Designing a minibinder for a Thermomicrobium DUF2267 protein

The target is the DUF2267 domain-containing protein from Thermomicrobium.

Target sequence: MKSIVSERPGNQGTTRGCLPAVLLVALRTSRFASGRRQGERLHEPARSGMLDVHESMRQGGMAMQFDEFIGKVQHRARLASRGEAERVTRAVLETLAERLAGGEAKDLAAQLPMIVKDYILEYPHAGEGRHMSLKEFYERVAERLHAPMPEAAFWARAVMSVVQEAVSAGEIEDVKHQLGPDYAPLFEWEGPR

Starting binder: MRLFRNFDDFKRFLDARRGGRFRGLSSEEARRRLEPYAPIFDDEDEMWDYLNRNPRVLDYLFA

The two are predicted to dock like this:
Amino acid sequence: MKSIVSERPGNQGTTRGCLPAVLLVALRTSRFASGRRQGERLHEPARSGMLDVHESMRQGGMAMQFDEFIGKVQHRARLASRGEAERVTRAVLETLAERLAGGEAKDLAAQLPMIVKDYILEYPHAGEGRHMSLKEFYERVAERLHAPMPEAAFWARAVMSVVQEAVSAGEIEDVKHQLGPDYAPLFEWEGPR
Amino acid sequence: MRLFRNFDDFKRFLDARRGGRFRGLSSEEARRRLEPYAPIFDDEDEMWDYLNRNPRVLDYLFA
Repeated sequence: MKSIVSERPGNQGTTRGCLPAVLLVALRTSRFASGRRQGERLHEPARSGMLDVHESMRQGGMAMQFDEFIGKVQHRARLASRGEAERVTRAVLETLAERLAGGEAKDLAAQLPMIVKDYILEYPHAGEGRHMSLKEFYERVAERLHAPMPEAAFWARAVMSVVQEAVSAGEIEDVKHQLGPDYAPLFEWEGPR
Repeated sequence: MRLFRNFDDFKRFLDARRGGRFRGLSSEEARRRLEPYAPIFDDEDEMWDYLNRNPRVLDYLFA
């Protein structure tokens, strides 16, 4: 672990600790930029007869809610508690958000459940587009978790398997496109094609 | 000393160690399960060295 995460020692700027405000701005900008009326032709009346939809859609975005997301992570990653599953999920998503550039991290977060999306949206370095090979990705996850590399890689792949179920196929393809082909193992989870 | 240097040896090791719960796992299947972790290592020999020295890793890679 020691050498790979070499930061610029000497310059600390401390503004890094304040990046939460930047995340909030990006969120507002995204909503603003999206002022599309296309999916919006709906003029909002569509929901008066769909109370069940209201609760589901508001809580989990697509179809997956926080409890289901974390429960799947816990099972697939073989973690002893939900707290560990949350910690592992956070470490993986922070690392992914750091690797993604521009608005892609925010677009991904928008499709994740409550709480889970905040692991990205509140991370100060989200969207920086920091270059990482897949090996370096796993090293960063391992460092965040204080765990051996093989375990971190296993957990990262488990988390991403749940992300792929929670997020639209199109968004997953956008993420894969940014990461490049050497990241393919991160998105493969035991199953045959 | 090397218990296994390829996937066939590795499969035999898993079968012997786990009471056969990897029984029926072909060398190709074993390779498929292990291959996604290859980027952690500089080369295949380093991977085998690591696994020979740290067999507990197998408990979460293959369980």

All structures and outcomes here are computed predictions, with no experiment behind them.

Trial 1. Q: In the starting binder, our first reference, loop residue D42 forms a salt bridge with target K135. Y60, in helix 4, lies against target E151 and F154 and hydrogen-bonds to the E151 backbone. Is the D42Y, Y60N variant predicted to outperform the reference? A: No, it underperforms, and the reference stays. The variant cannot be placed on the target with confidence. Losing the charge pair or the large ring could be responsible, but the two replacements cannot be separated.

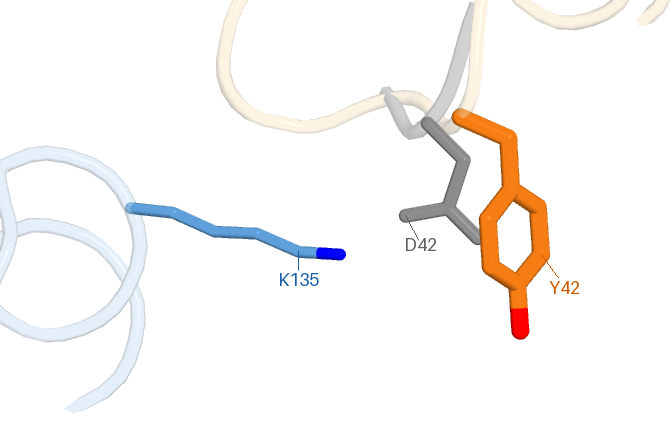
D42Y beside target K135, with the old side chain gray, the new one orange and the target's residues blue. The close-ups each come from a single predicted structure, whose polar contacts are dashed; the text follows the consensus of the predictions, so the two can differ.

Trial 2. Q: W48Y changes a helix 3 residue with no lasting target contact, and Y60L replaces the ring against target E151 and F154. Is predicted binding up, down or flat? A: Up, and this becomes the reference. Y48 also stays off the target. In a shifted pose, L60 keeps both neighbours but lacks the hydrogen bond, which suggests that nonpolar contact is enough here. Either replacement could account for the gain.

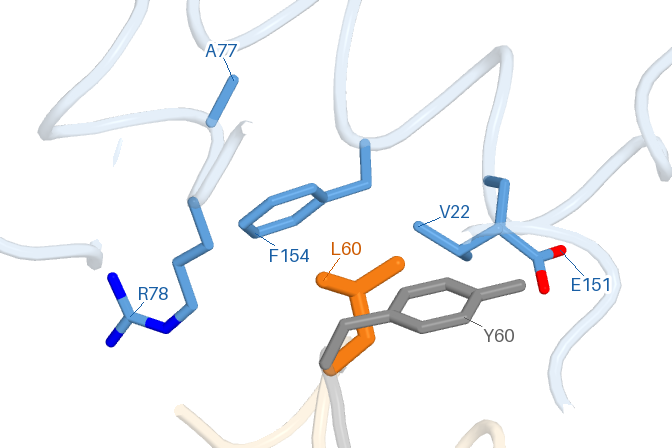
Y60L with target R78, E151 and F154.

Trial 3. Q: Binder V57, in helix 4, rests on target P150. What does V57F do to predicted affinity? A: It raises it greatly, and F57 is carried forward. The ring covers both P150 and E151, probably filling space that valine leaves empty. As the binder resettles, its F41 meets P150, its Y50 hydrogen-bonds to E151, and its I40 backbone bonds to target K135. Binder P39 and A63 give up their packing on target L134 and R78, respectively.

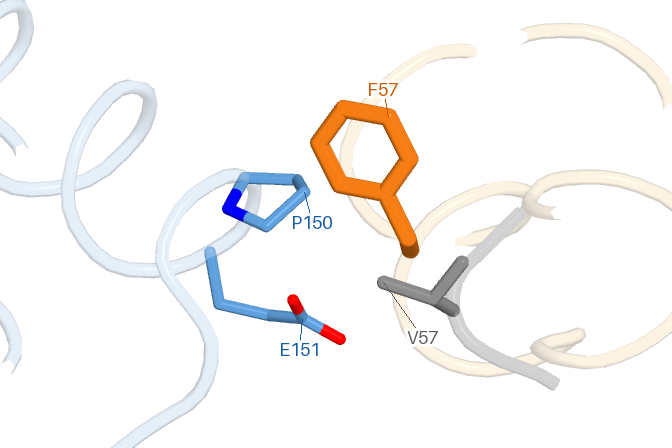
V57F with target P150 and E151.

Trial 4. Q: Neither binder L3, in a loop, nor P55, in helix 4, has steady contact with the target. Are L3R and P55A together expected to damage the interface? A: Yes, binding likely suffers, so both are dropped. The new residues make no steady contact either, but the pose moves. Binder Y50 loses target E151, and the backbone bond to target R78 passes from binder D59 to L60. An effect on the binder's own fold is possible.

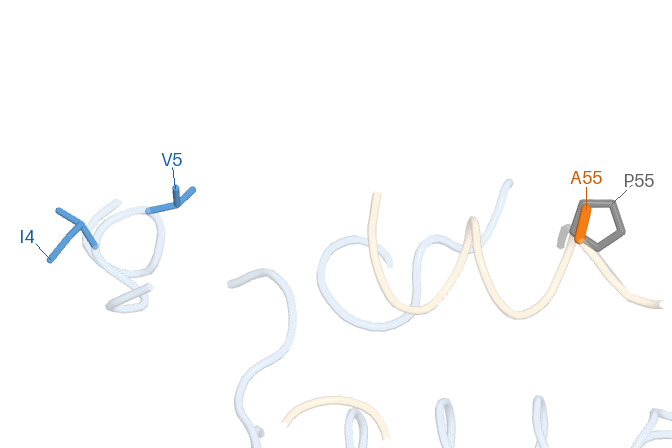
P55A with target I4 and V5.

Trial 5. Q: Binder N52, in helix 3, has no regular partner on the target. Does the N52E variant beat the reference in predicted binding? A: No, it does worse and is set aside. E52 finds no partner, and the binder's D59 backbone loses its bond to target R78 as the pose shifts. The contacts leave the cause unclear.

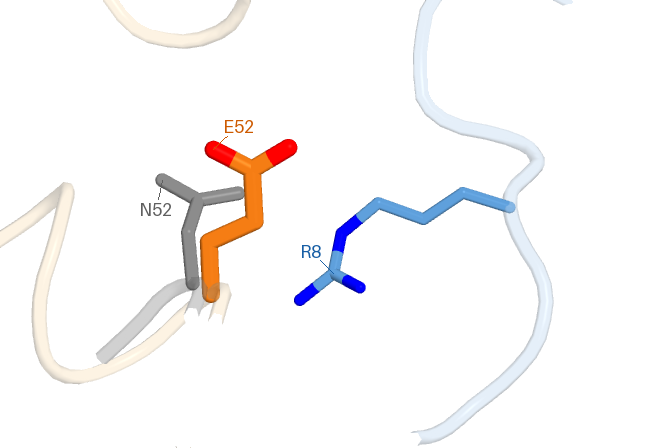
N52E with target R8.

Trial 6. Q: The binder's loop residue F41 sits against target P150. After F41T, does predicted binding rise, fall or hold? A: It falls sharply, so F41 stays. T41 leaves P150 and only grazes target K135. Binder P39 regains target L134, but Y50 loses target E151 and D59 loses target R78. A small polar side chain probably cannot replace the broad nonpolar face that phenylalanine offers the proline.

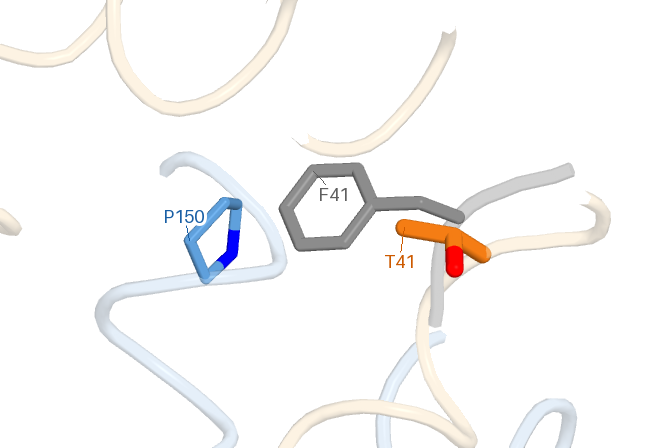
F41T with target P150.

Trial 7. Q: Binder F57 covers target P150 and E151, while the terminal A63 bonds to target R78 through its backbone. How do F57Q and A63L affect predicted affinity? A: They lower it greatly, and neither is kept. No reliable bound arrangement emerges. Given trial 3, trading the ring for a flexible polar amide is the likelier cause, though A63L may contribute.

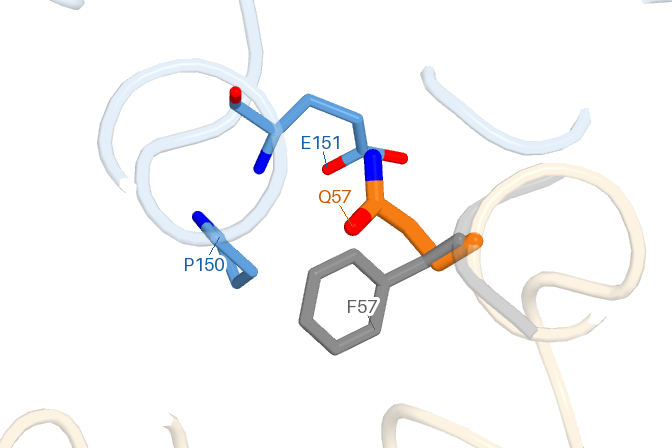
F57Q with target P150 and E151.

Trial 8. Q: Binder R32, in helix 2, just brushes target E190, and A63 has its backbone bond to target R78. Would R32E with A63F harm the modelled interface? A: Yes, binding likely weakens, and the reference stands. Both contacts persist, but binder Y50 stops packing on target E151 and D59 loses its bond to R78. E32 puts a negative charge near E190, which may be unfavorable, while F63 adds bulk without new packing. Neither effect is isolated.

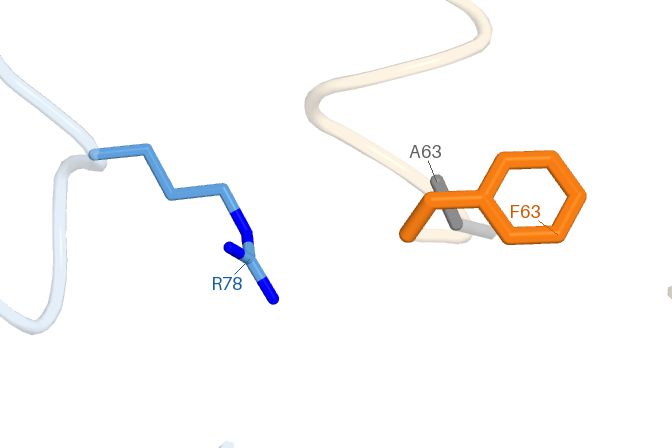
A63F with target R78.

Trial 9. Q: Binder I40, in helix 2, touches target Y138, M149 and P150, and its backbone bonds to target K135. Is the I40L variant predicted to outperform the reference? A: Yes, and it becomes the new reference. L40 keeps only Y138 and M149, but the pose adjusts so that binder L60 reaches target W155 and takes over the R78 backbone bond from D59. Leucine branches farther from the backbone than isoleucine, which may let the whole binder seat better.

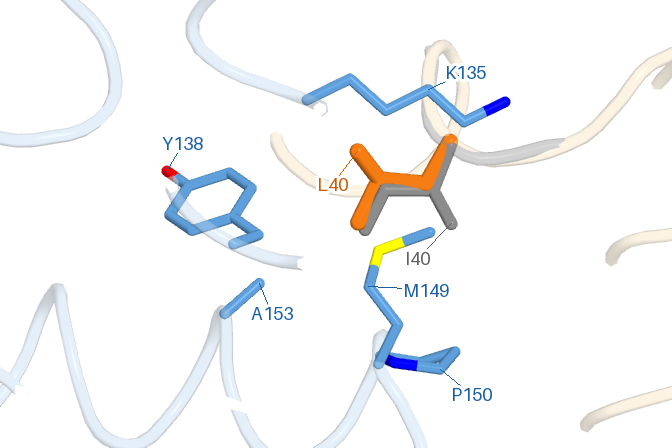
I40L with target K135, Y138, M149 and P150.

Trial 10. Q: Binder E35, in helix 2, makes no lasting target contact. Is predicted binding up, down or flat after E35P? A: Far down, so E35 remains. P35 makes no steady contact either. Binder L40 gains target P150, but Y50 loses target E151 and L60 loses target W155. Proline lacks a backbone NH and, placed directly before binder P36, may distort the helix that presents Y37 and L40.

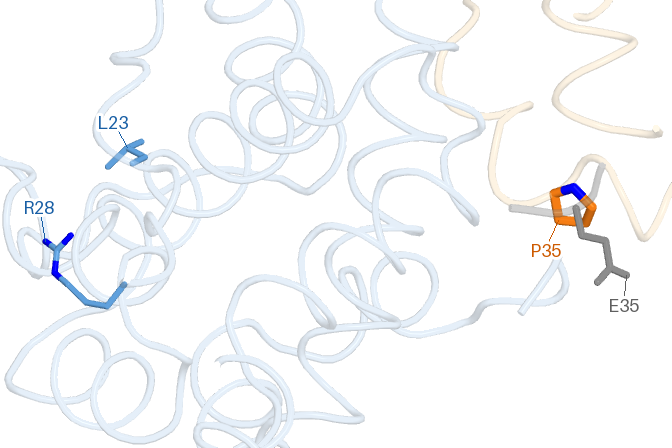
E35P with target L23 and R28.

Trial 11. Q: In the binder loop, F41 lies on target P150, and D42 by now has no steady partner. What do F41Y and D42A do to predicted affinity? A: They lower it, and both are discarded. The pose shifts, yet Y41 still meets P150 and A42 stays free. The added hydroxyl may fit poorly, or the aspartate may help shape the loop; the contacts do not settle it.

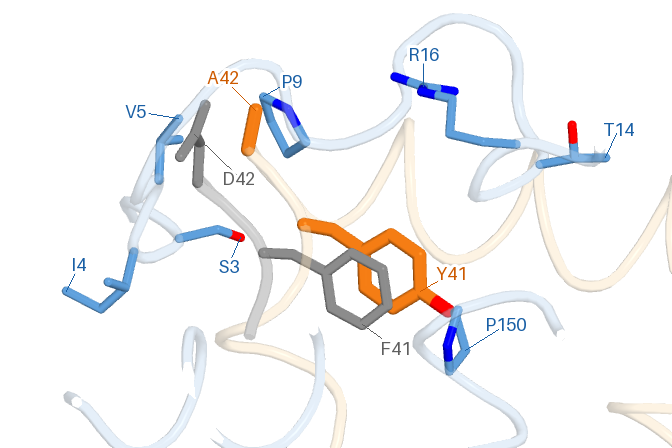
F41Y and D42A with target P150 and nearby residues including V5, P9 and R16.

Trial 12. Q: Binder L60 nestles among target R78, E151, F154 and W155, with a backbone bond to R78. Is L60F expected to damage the interface? A: No, binding likely holds, and the reference keeps L60. F60 makes the same contacts. Target E151 loses binder Y50 but gains a salt bridge with binder R56, which may compensate. The site seems to accept either nonpolar side chain.

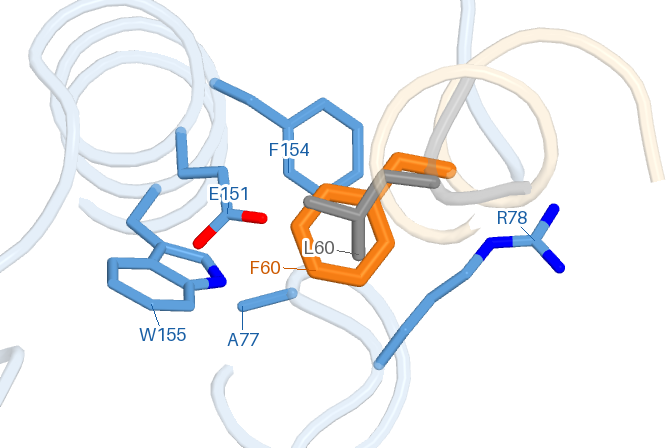
L60F with target R78, E151, F154 and W155.

Trial 13. Q: F57V puts valine back where the binder's ring spans target P150 and E151. Does this variant surpass the reference in predicted binding? A: No, it falls far short, and F57 is retained. V57 touches only E151, binder Y50 loses that same residue, and L60 loses target W155. New contacts from binder R33 to the target E190 backbone and from L40 to P150 do not make up for it. This mirrors trial 3 and suggests that the ring sets the pose.

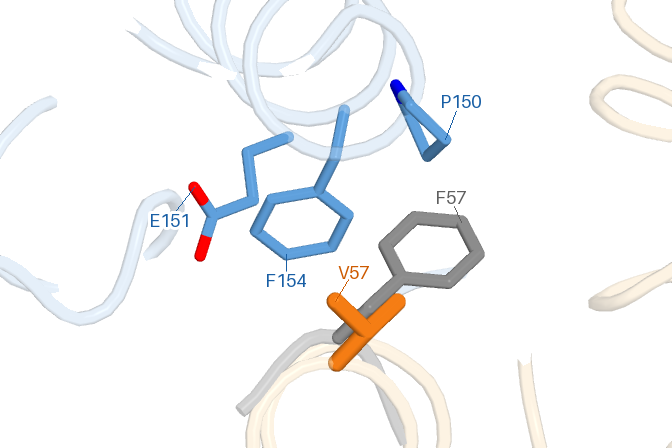
F57V with target P150, E151 and F154.

Trial 14. Q: Binder F41 rests on target P150, and L60 on target R78, E151, F154 and W155. With F41W and L60I, does predicted binding rise, fall or hold? A: It falls, so the reference is unchanged. W41 keeps P150. I60 keeps its backbone bond but no longer packs on R78 or W155, perhaps because it branches too near the backbone. Binder R56 displaces Y50 as the partner of E151, L40 gains P150, and R33 approaches the like-charged R78. Either replacement could drive the shift.

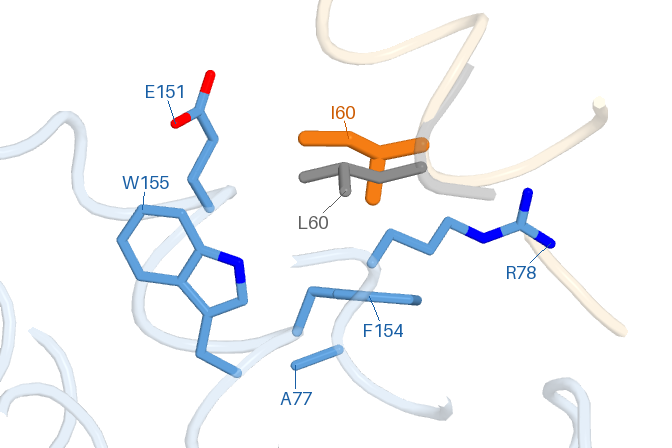
L60I with target R78, E151, F154 and W155.

Trial 15. Q: Binder D49, in helix 3, has no steady target contact. What does D49N do to predicted affinity? A: It lowers it, and D49 stays. The pose moves, but N49 gains no partner. The lost charge might matter within the binder, though the contacts offer no explanation.

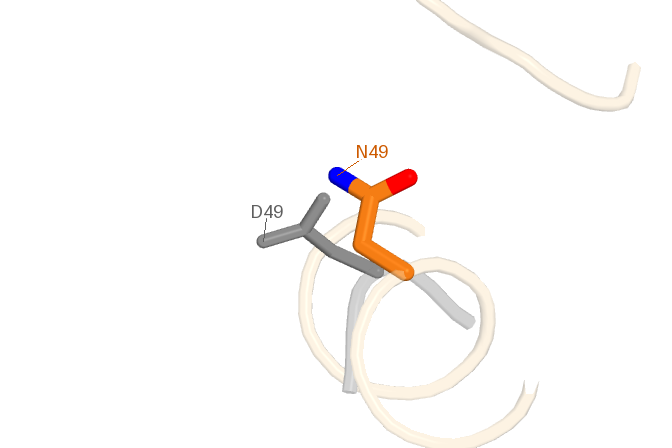
D49N, with no target residue close enough to be drawn.

Trial 16. Q: Binder E44 and E46, both in helix 3, lack lasting target contacts. Would E44D with E46D harm the modelled interface? A: No, binding likely stays about level, and the reference is kept. Neither aspartate engages the target. Exchanging one acid for another preserves the charge, which probably explains the tolerance.

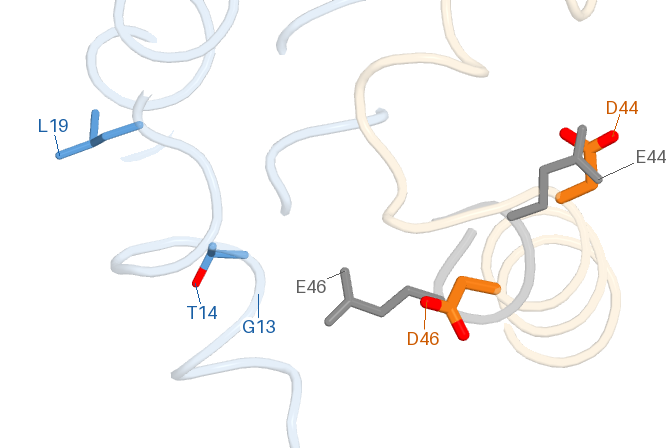
E44D and E46D with target G13, T14 and L19.

Trial 17. Q: Binder Y37, in helix 2, lies against target A153, F154 and R157 and hydrogen-bonds to R157. A63 bonds to target R78 through its backbone. Is the Y37Q, A63Y variant predicted to outperform the reference? A: No, it does far worse and is dropped. Q37 only skims target P150 and R157. Y63 packs on target R78 and P192, and binder L40 gains P150 and A153, but Y50 loses target E151 and L60 loses its bond to R78. Removing the well-connected ring at 37 is the likelier cause, although it is not tested alone.

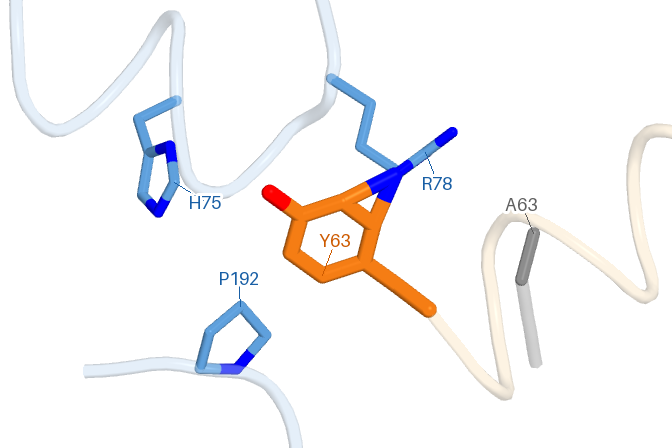
A63Y with target H75, R78 and P192.

The best design is the reference from trial 9, carrying I40L, W48Y, V57F and Y60L. Its modelled interface is confident, and it is predicted to bind far better than the starting binder.

Final binder: MRLFRNFDDFKRFLDARRGGRFRGLSSEEARRRLEPYAPLFDDEDEMYDYLNRNPRFLDLLFA

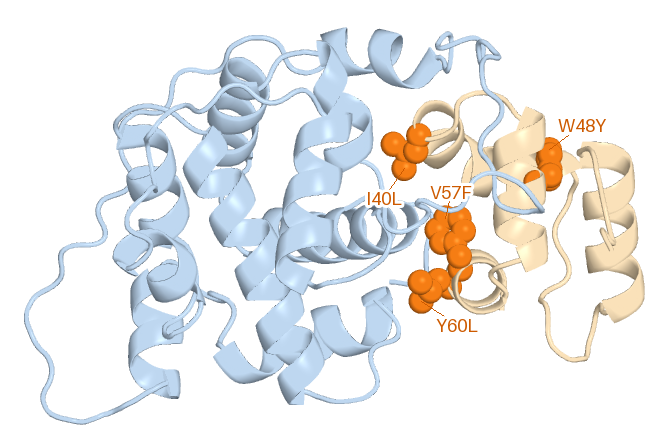
The whole final complex, with the target pale blue, the binder pale orange and the side chains that differ from the start as orange spheres.

What does this target want? The predictions favor nonpolar and aromatic cover over its helical stretch from M149 to R157. The clearest preferences are for phenylalanine at binder positions 57 and 41, both against target P150. Binder Y37 supplies a ring for target A153 and F154 and a hydrogen bond to R157, while Y50 packs on P150 and bonds to E151. At binder position 40, leucine is favored over isoleucine against target Y138 and M149. At position 60, leucine and phenylalanine serve about equally against target R78, E151, F154 and W155. Binder P36 on target R157, L61 on target F154, and backbone bonds from positions 60 and 63 to target R78 complete the interface.

The predictions argue against valine at binder position 57, threonine at 41 and proline at 35. Glutamine at 37 or 57, asparagine or isoleucine at 60, larger rings at 41 and bulky residues at 63 are also suspect, though each appears only alongside another replacement. Positions away from the target need care too: the acid-for-acid exchanges are tolerated, but the charge changes at 49 and 52 each weaken predicted binding.